# A helical minibinder against ribonuclease VapC

The starting design is an 81-residue minibinder that lays its first two helices against the bacterial ribonuclease VapC. All structures and binding effects described here come from computational prediction, not laboratory measurement.

Target sequence: MDEIEGLVLDASALLAYLQGEPGSEIVQAALAAGAVISIVNYAEVLSRLGDAGEDPVVAHQHLQEQGLIGGLLEIVPLTEDDAVAIARLRAATRGQGLSLGDRACLATGLRLGRAVLTADRSWAAVDSGIPVRVIRP

Starting binder: NGGPREPLTREQREEARRFLLELQEMLGKEKDPEKREIIKEAIKQARELVRTSREKAFGENVDIEGQLRRYEAAKEAVAAL

Predicted complex (target, then binder):
């Protein structure tokens, strides 16, 4: 696997890794290179694990103990500039149906100057001005 | 002693993260409680190394040299399994 450096993960990419879905090896390479996730997208991941029956407090604790959070993956906060970018992205991506969380991910990529990694193939058509890579599960 | 006083290089950080990935796989397979504790300790030290390096890069007064020694000791303990 070629070097993948500094990618911003959305919730679907991190879930694909956690659940061993096809394409998880691409996420693994990104984690080795120092991936990040916005706090909003991490909240989505914990929410999805909660829907599957895992207590979010326990899930977060396990991910820290396993070395994912704080070792492989950095959680980054949103800023006021991100809020502006999120709002502008709503208009720019109106036809694509991107959620607030999707736009938070893209805004984080814009601010950090890093491409986004996603498992959602529909992002391939998004004209956000931000490079997006799809793991293609 | 003359250990490094700077944050880890990109290569050192990547090595630590690759080691974390290996440790996660090992922990998933290991059933022996004693060996599991050695692997868990290595996970802790690798996480702390990455964290301490980040803190050092932001100018905090932290002991990166000591953390590197603990990390290397943990690697050695895992290699002996």
């Amino acid at each position: 696997m070629d070097e993948i450096e500094g990618l911003v993960l959305d919730a679907s990419a991190l879930l694909a890794y956690l659940q061993g879905e096809p394409g998880s090896e691409i996420v693994q390479a990104a984690l080795a290179a120092g991936a990040v996730i916005s706090i909003v997208n991490y909240a989505e991941v914990l929410s999805r694990l909660g829907d599957a029956g895992e207590d979010p407090v326990v899930a977060h604790q396990h991910l820290q103990e396993q070395g994912l959070i704080g070792g492989l993956l950095e959680i980054v906060p949103l800023t006021e500039d991100d809020a502006v970018a999120i709002a502008r992205l709503r208009a720019a991506t109106r036809g694509q149906g991107l959620s607030l969380g999707d736009r938070a991910c893209l805004a984080t990529g814009l601010r950090l100057g890093r491409a986004v990694l996603t498992a959602d193939r529909s992002w391939a058509a998004v004209d956000s001005g931000i490079p997006v890579r799809v793991i293609r599960p | 002693n003359g250990g490094p006083r700077e944050p880890l290089t990109r290569e050192q950080r990547e090595e630590a993260r690759r080691f974390l990935l290996e440790l996660q796989e090992m922990l998933g397979k290991e059933k022996d409680p004693e060996k599991r504790e050695i692997i868990k300790e290595a996970i802790k030290q690798a996480r702390e190394l990455v964290r301490t390096s980040r803190e050092k890069a932001f100018g905090e007064n932290v002991d990166i040299e000591g953390q590197l020694r603990r990390y290397e000791a943990a690697k050695e303990a895992v290699a002996a399994l």

Binder helix 1 runs past target Q28, A32 and G34 and meets the target's G67–L72 loop. Helix 2 approaches that loop near target Q64 and Q66. Each mutant carries substitutions in the binder and is compared with the parent sequence, meaning the best design up to that point.

## Helix 1 and the surface it faces

L20F replaces a leucine that rests against target G71 and L72. As long as L20F is included, the binder is predicted to fall far short of the parent sequence. No reliable binding arrangement emerges, perhaps because a rigid aromatic ring cannot fit so close to the loop.

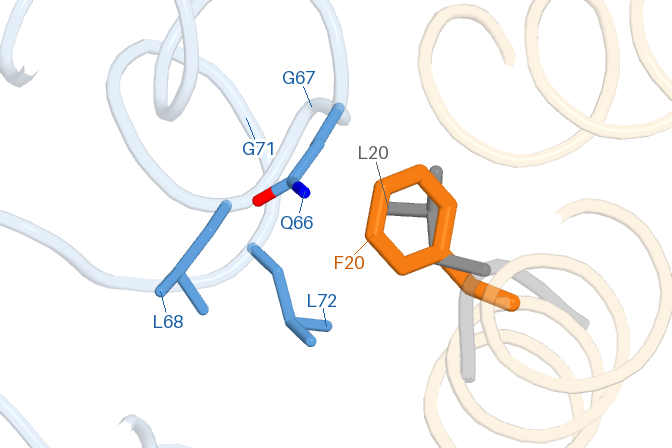
L20F beside target Q66, G67, G71 and L72, with the old side chain gray, the new one orange and target residues blue. Dashes in these pictures mark polar contacts in a single prediction; the description keeps to bonds found in a majority of the models.

R17I changes an arginine lying across target A32, G34 and L72. When it is introduced, the modelled complex is much weaker, and the binder's placement becomes uncertain. Arginine offers a long hydrocarbon stem as well as a charge, and isoleucine probably lacks the reach to cover this patch.

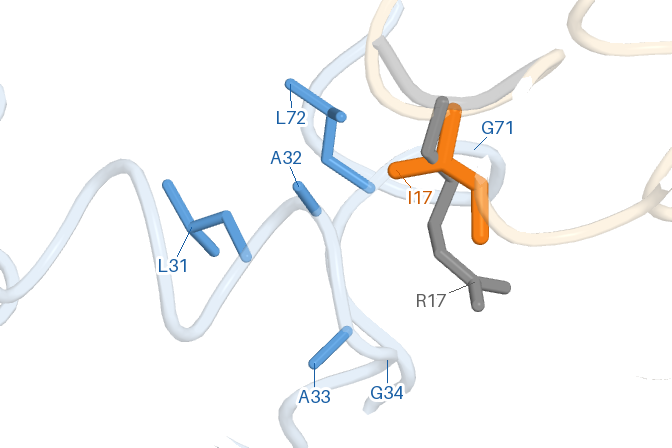
R17I laid onto the earlier design's pose, near target A32, G34 and L72.

R10N alters an arginine that forms a salt bridge with target E3. This mutant should bind about as avidly as the parent sequence, which is retained. Asparagine makes no lasting contact, suggesting that the bridge contributes little, as is common for charge pairs exposed to water.

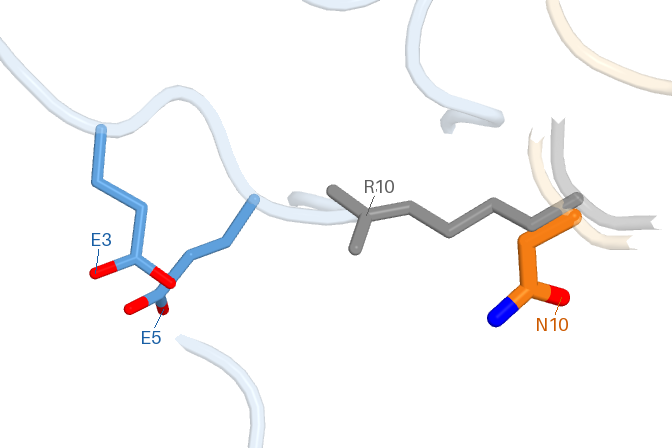
R10N with target E3 and E5.

## Around target Q66

On helix 2, I43K replaces an isoleucine that leans on target Q66. With I43K included, the binder is expected to underperform the parent sequence. Lysine still touches Q66, but binder Q24 loses its hydrogen bonds to target Y17 and the Q66 backbone. The flexible, charged side chain may unsettle this neighbouring network.

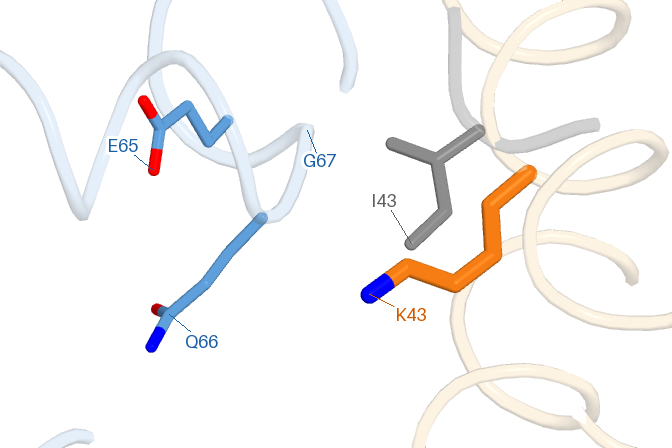
I43K beside target E65, Q66 and G67.

R17H/L20M/Q24S/R47Q changes R17 and L20, both against target L72, together with Q24 and R47, the latter hydrogen-bonded to the backbone of target Q64 and I69. When these substitutions are introduced, the predicted complex is weaker.

The binder shifts. H17 meets target A32–G34 but loses L72, M20 keeps only L72, S24 bonds to Q66 but not Y17, and Q47 bonds to the G71 backbone instead. Binder I43 leaves target Q66, while binder R36 and K40 gain salt bridges to target E65. These apparently fail to offset the losses, though no single substitution can be blamed.

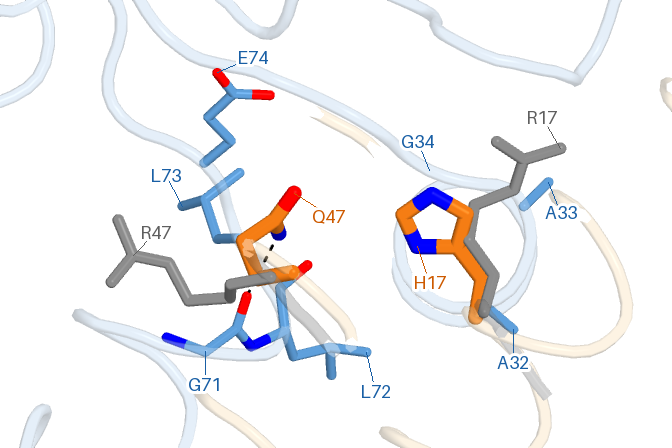
R17H and R47Q near target A32–G34 and G71–E74, with the old binder laid onto the new pose.

## The acidic N-terminus and the glycine-rich loop

R10K keeps a positive charge at the position paired with target E3. The mutant should bind about as well as the parent sequence, and it is not kept. Lysine loses the bridge and only grazes target E5, again suggesting that the pairing is dispensable.

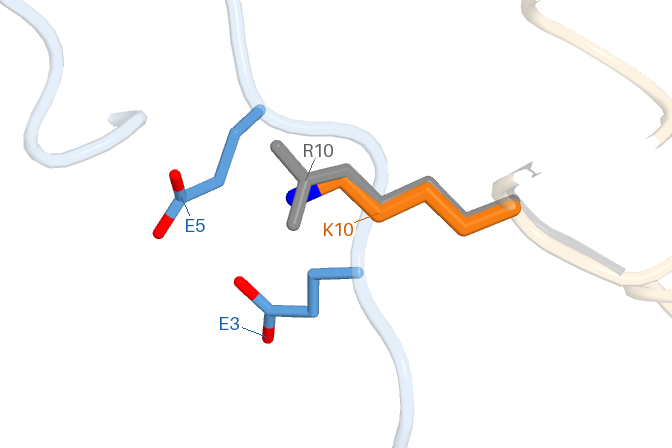
R10K with target E3 and E5.

L20I swaps the leucine against target G71 and L72 for its isomer. As long as L20I is included, the binder is predicted to outbind the parent sequence, so it is carried forward. Isoleucine keeps both contacts and adds target G67. Branching nearer the backbone probably suits this surface, where glycines let a side chain approach the main chain closely.

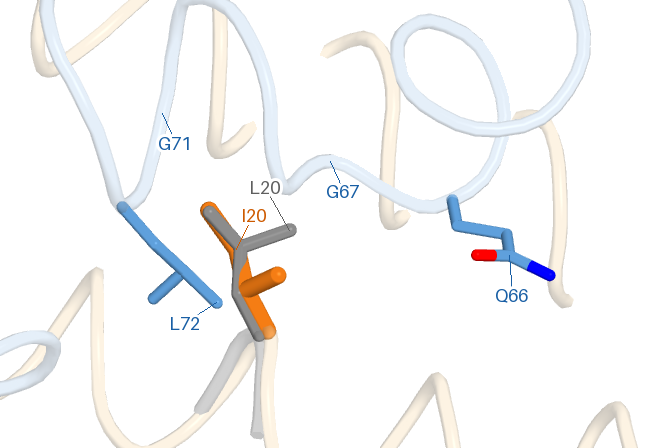
L20I among target Q66, G67, G71 and L72.

R51I replaces a helix 2 arginine that only brushes target G70. When it is introduced, the computed complex is tighter, and R51I joins L20I in the parent sequence. Isoleucine settles against G70, binder V50 meets target G71, and binder R47 regains its starting contact with target G67 and its bond to I69. A compact nonpolar residue may seat the helix better along the loop.

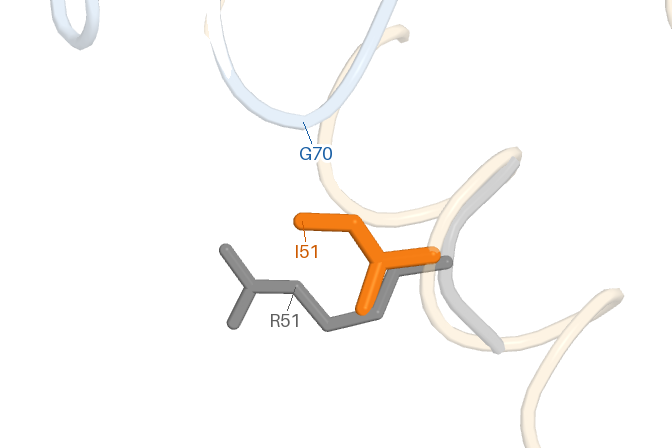
R51I beside target G70.

## Across target Y17, Q28 and A32

Q24A removes the amide that bonds to target Y17 and the Q66 backbone. The mutant should bind less avidly than the parent sequence. It adopts a different pose, with alanine against target L72, so the glutamine's directional bonds likely help orient the binder.

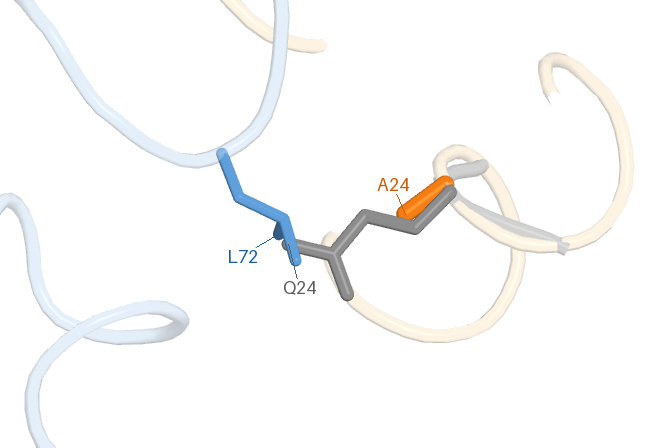
Q24A near target L72, with the old binder laid onto the new pose.

E14R reverses the charge of a residue that scarcely reaches target A32. With E14R included, predicted binding tracks the parent sequence closely, and this mutant is not adopted. R14 forms a salt bridge with target D2, and binder R17 gains contact with target A33. Added contacts, it seems, need not add strength.

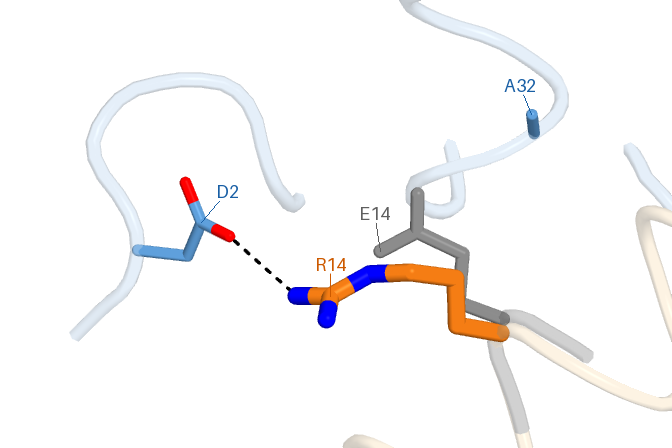
E14R with target D2 and A32.

L21V shortens a leucine nestled among target Q28, A32 and L72. When it is introduced, the predicted complex is far weaker. The binder finds no convincing position, probably because valine cannot span the gap between the target's helix and loop.

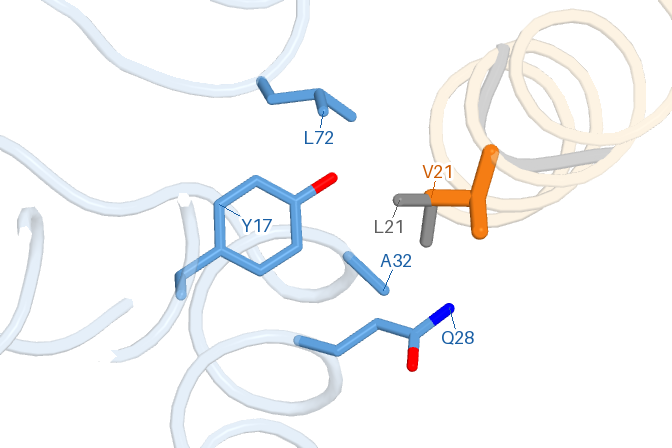
L21V laid onto the earlier design's pose, near target Y17, Q28, A32 and L72.

## The rim of the interface

E14R/R18L/G28A/V50L changes two residues that skim target A32 (E14 and R18), a glycine with no stable target contact, and the valine against target G71. This mutant should bind more avidly than the parent sequence, and all four substitutions are carried forward.

Their own contacts change little, although binder R54 trades a salt bridge with target E74 for a hydrogen bond to the G70 backbone. Alanine and leucine favor helices more than glycine and valine do, which may help. E14R alone makes no clear difference, and the individual contributions here remain unresolved.

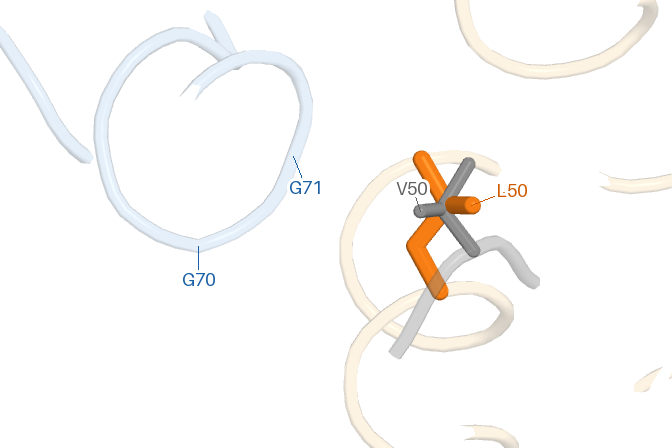
V50L beside target G70 and G71.

R10T replaces an arginine that has no persistent target contact in the current parent sequence. With R10T included, the binder is expected to match that sequence closely, and the substitution is left out. Threonine just brushes target D2, consistent with a peripheral position.

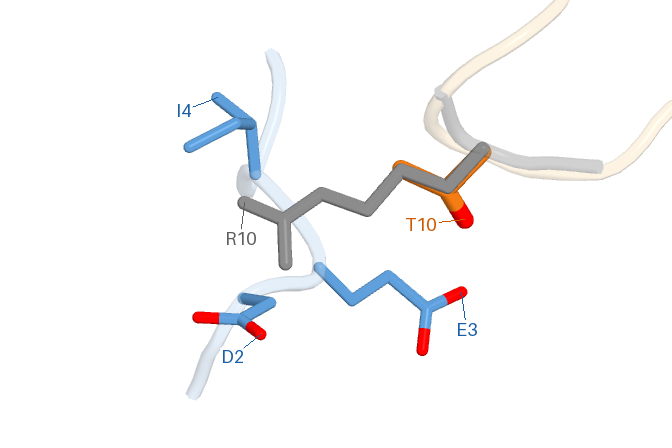
R10T near target D2, E3 and I4.

## Between target A32 and the loop

L21W puts a large ring system in place of the leucine touching target Q28, A32 and L72. When it is introduced, the modelled complex is much weaker. Tryptophan keeps Q28 and A32 but loses L72. Together with L21V, this suggests a site that needs leucine's size and shape, beyond simple hydrophobicity.

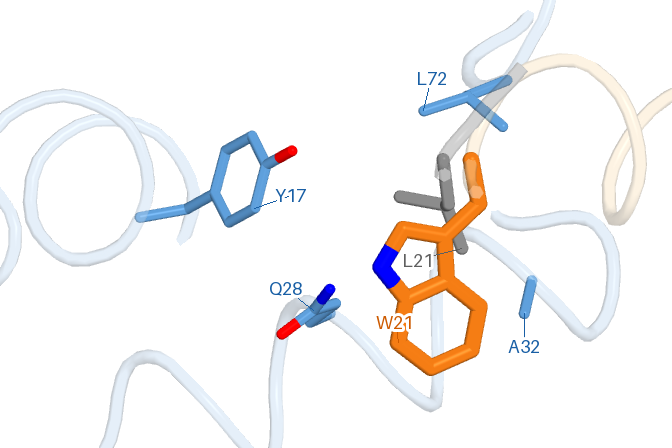
L21W among target Y17, Q28, A32 and L72.

R10M/R14E/I20V/I51W alters two outlying arginines, the isoleucine against target G67, G71 and L72, and the isoleucine against target G70. The mutant should bind far less avidly than the parent sequence. There is no dependable pose from which to read contacts. Valine may underfill position 20 or tryptophan may crowd the loop, but the effects cannot be separated.

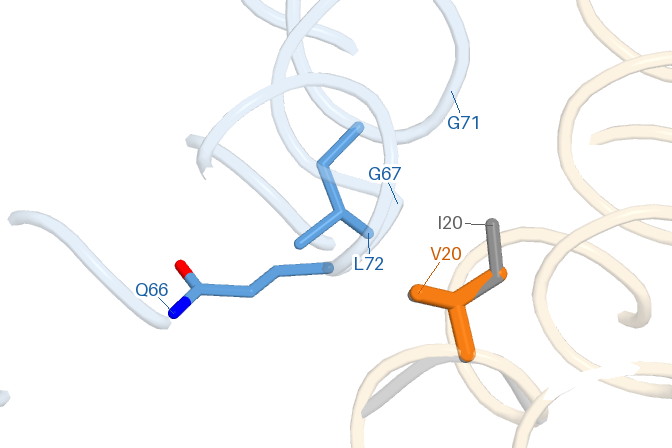
I20V laid onto the earlier design's pose, near target Q66, G67, G71 and L72.

R47G removes a side chain that bonds to the target backbone at Q64 and I69 and lies along Q64, G67, G70 and G71. As long as R47G is included, the binder is predicted to underperform the parent sequence. Glycine only skims G70 and G71. Binder R17 and R54 also lose their bonds to the backbone of target A33 and G70, respectively, although R54 regains its E74 bridge. Lost contacts and a more flexible helix could both contribute.

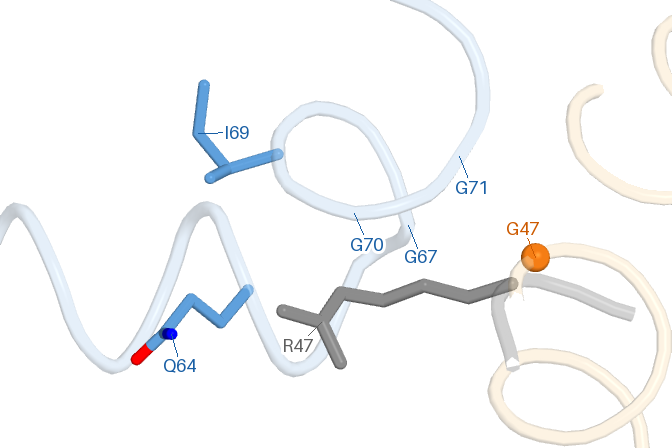
R47G with target Q64, G67, I69, G70 and G71.

L18V shortens a leucine in slight contact with target A32. When it is introduced, the computed complex is essentially no different, and the parent sequence stands. Valine touches A32 just as lightly, so there is probably little packing to lose.

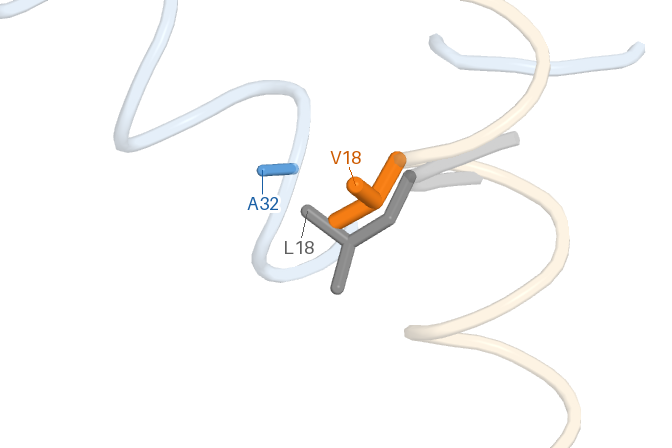
L18V beside target A32.

## What VapC wants from a binder

The best design overall carries E14R/R18L/L20I/G28A/V50L/R51I. It is predicted to bind far better than the starting design, with a confidently modelled interface.

Final binder: NGGPREPLTREQRREARLFILELQEMLAKEKDPEKREIIKEAIKQARELLITSREKAFGENVDIEGQLRRYEAAKEAVAAL

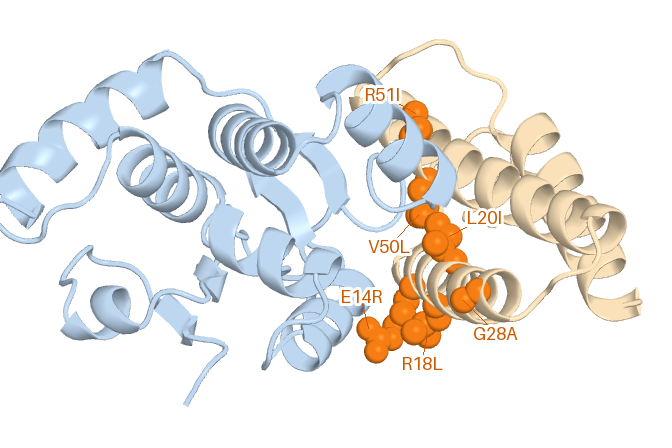
The whole final complex, with the target pale blue, the binder pale orange and side chains that differ from the start as orange spheres.

The predictions favor closely fitted aliphatic side chains against the target's G67–L72 loop and the helix bearing A32. That means isoleucine at binder positions 20 and 51 and leucine at 21, with I43 against target Q66 and L50 against target G71.

Around this core, they favor long polar residues that reach the target's backbone. Binder R17 bonds to target A32 and A33, Q24 to Q66 as well as to Y17, R47 to Q64 and I69, and R54 to G70. Binder positions 10, 14 and 18 appear tolerant, and salt bridges to the target's acidic N-terminus bring no clear predicted gain.

The predictions argue against aromatic bulk at binder positions 20 and 21, shorter side chains at 17, 21, 24 and 47, and lysine at 43.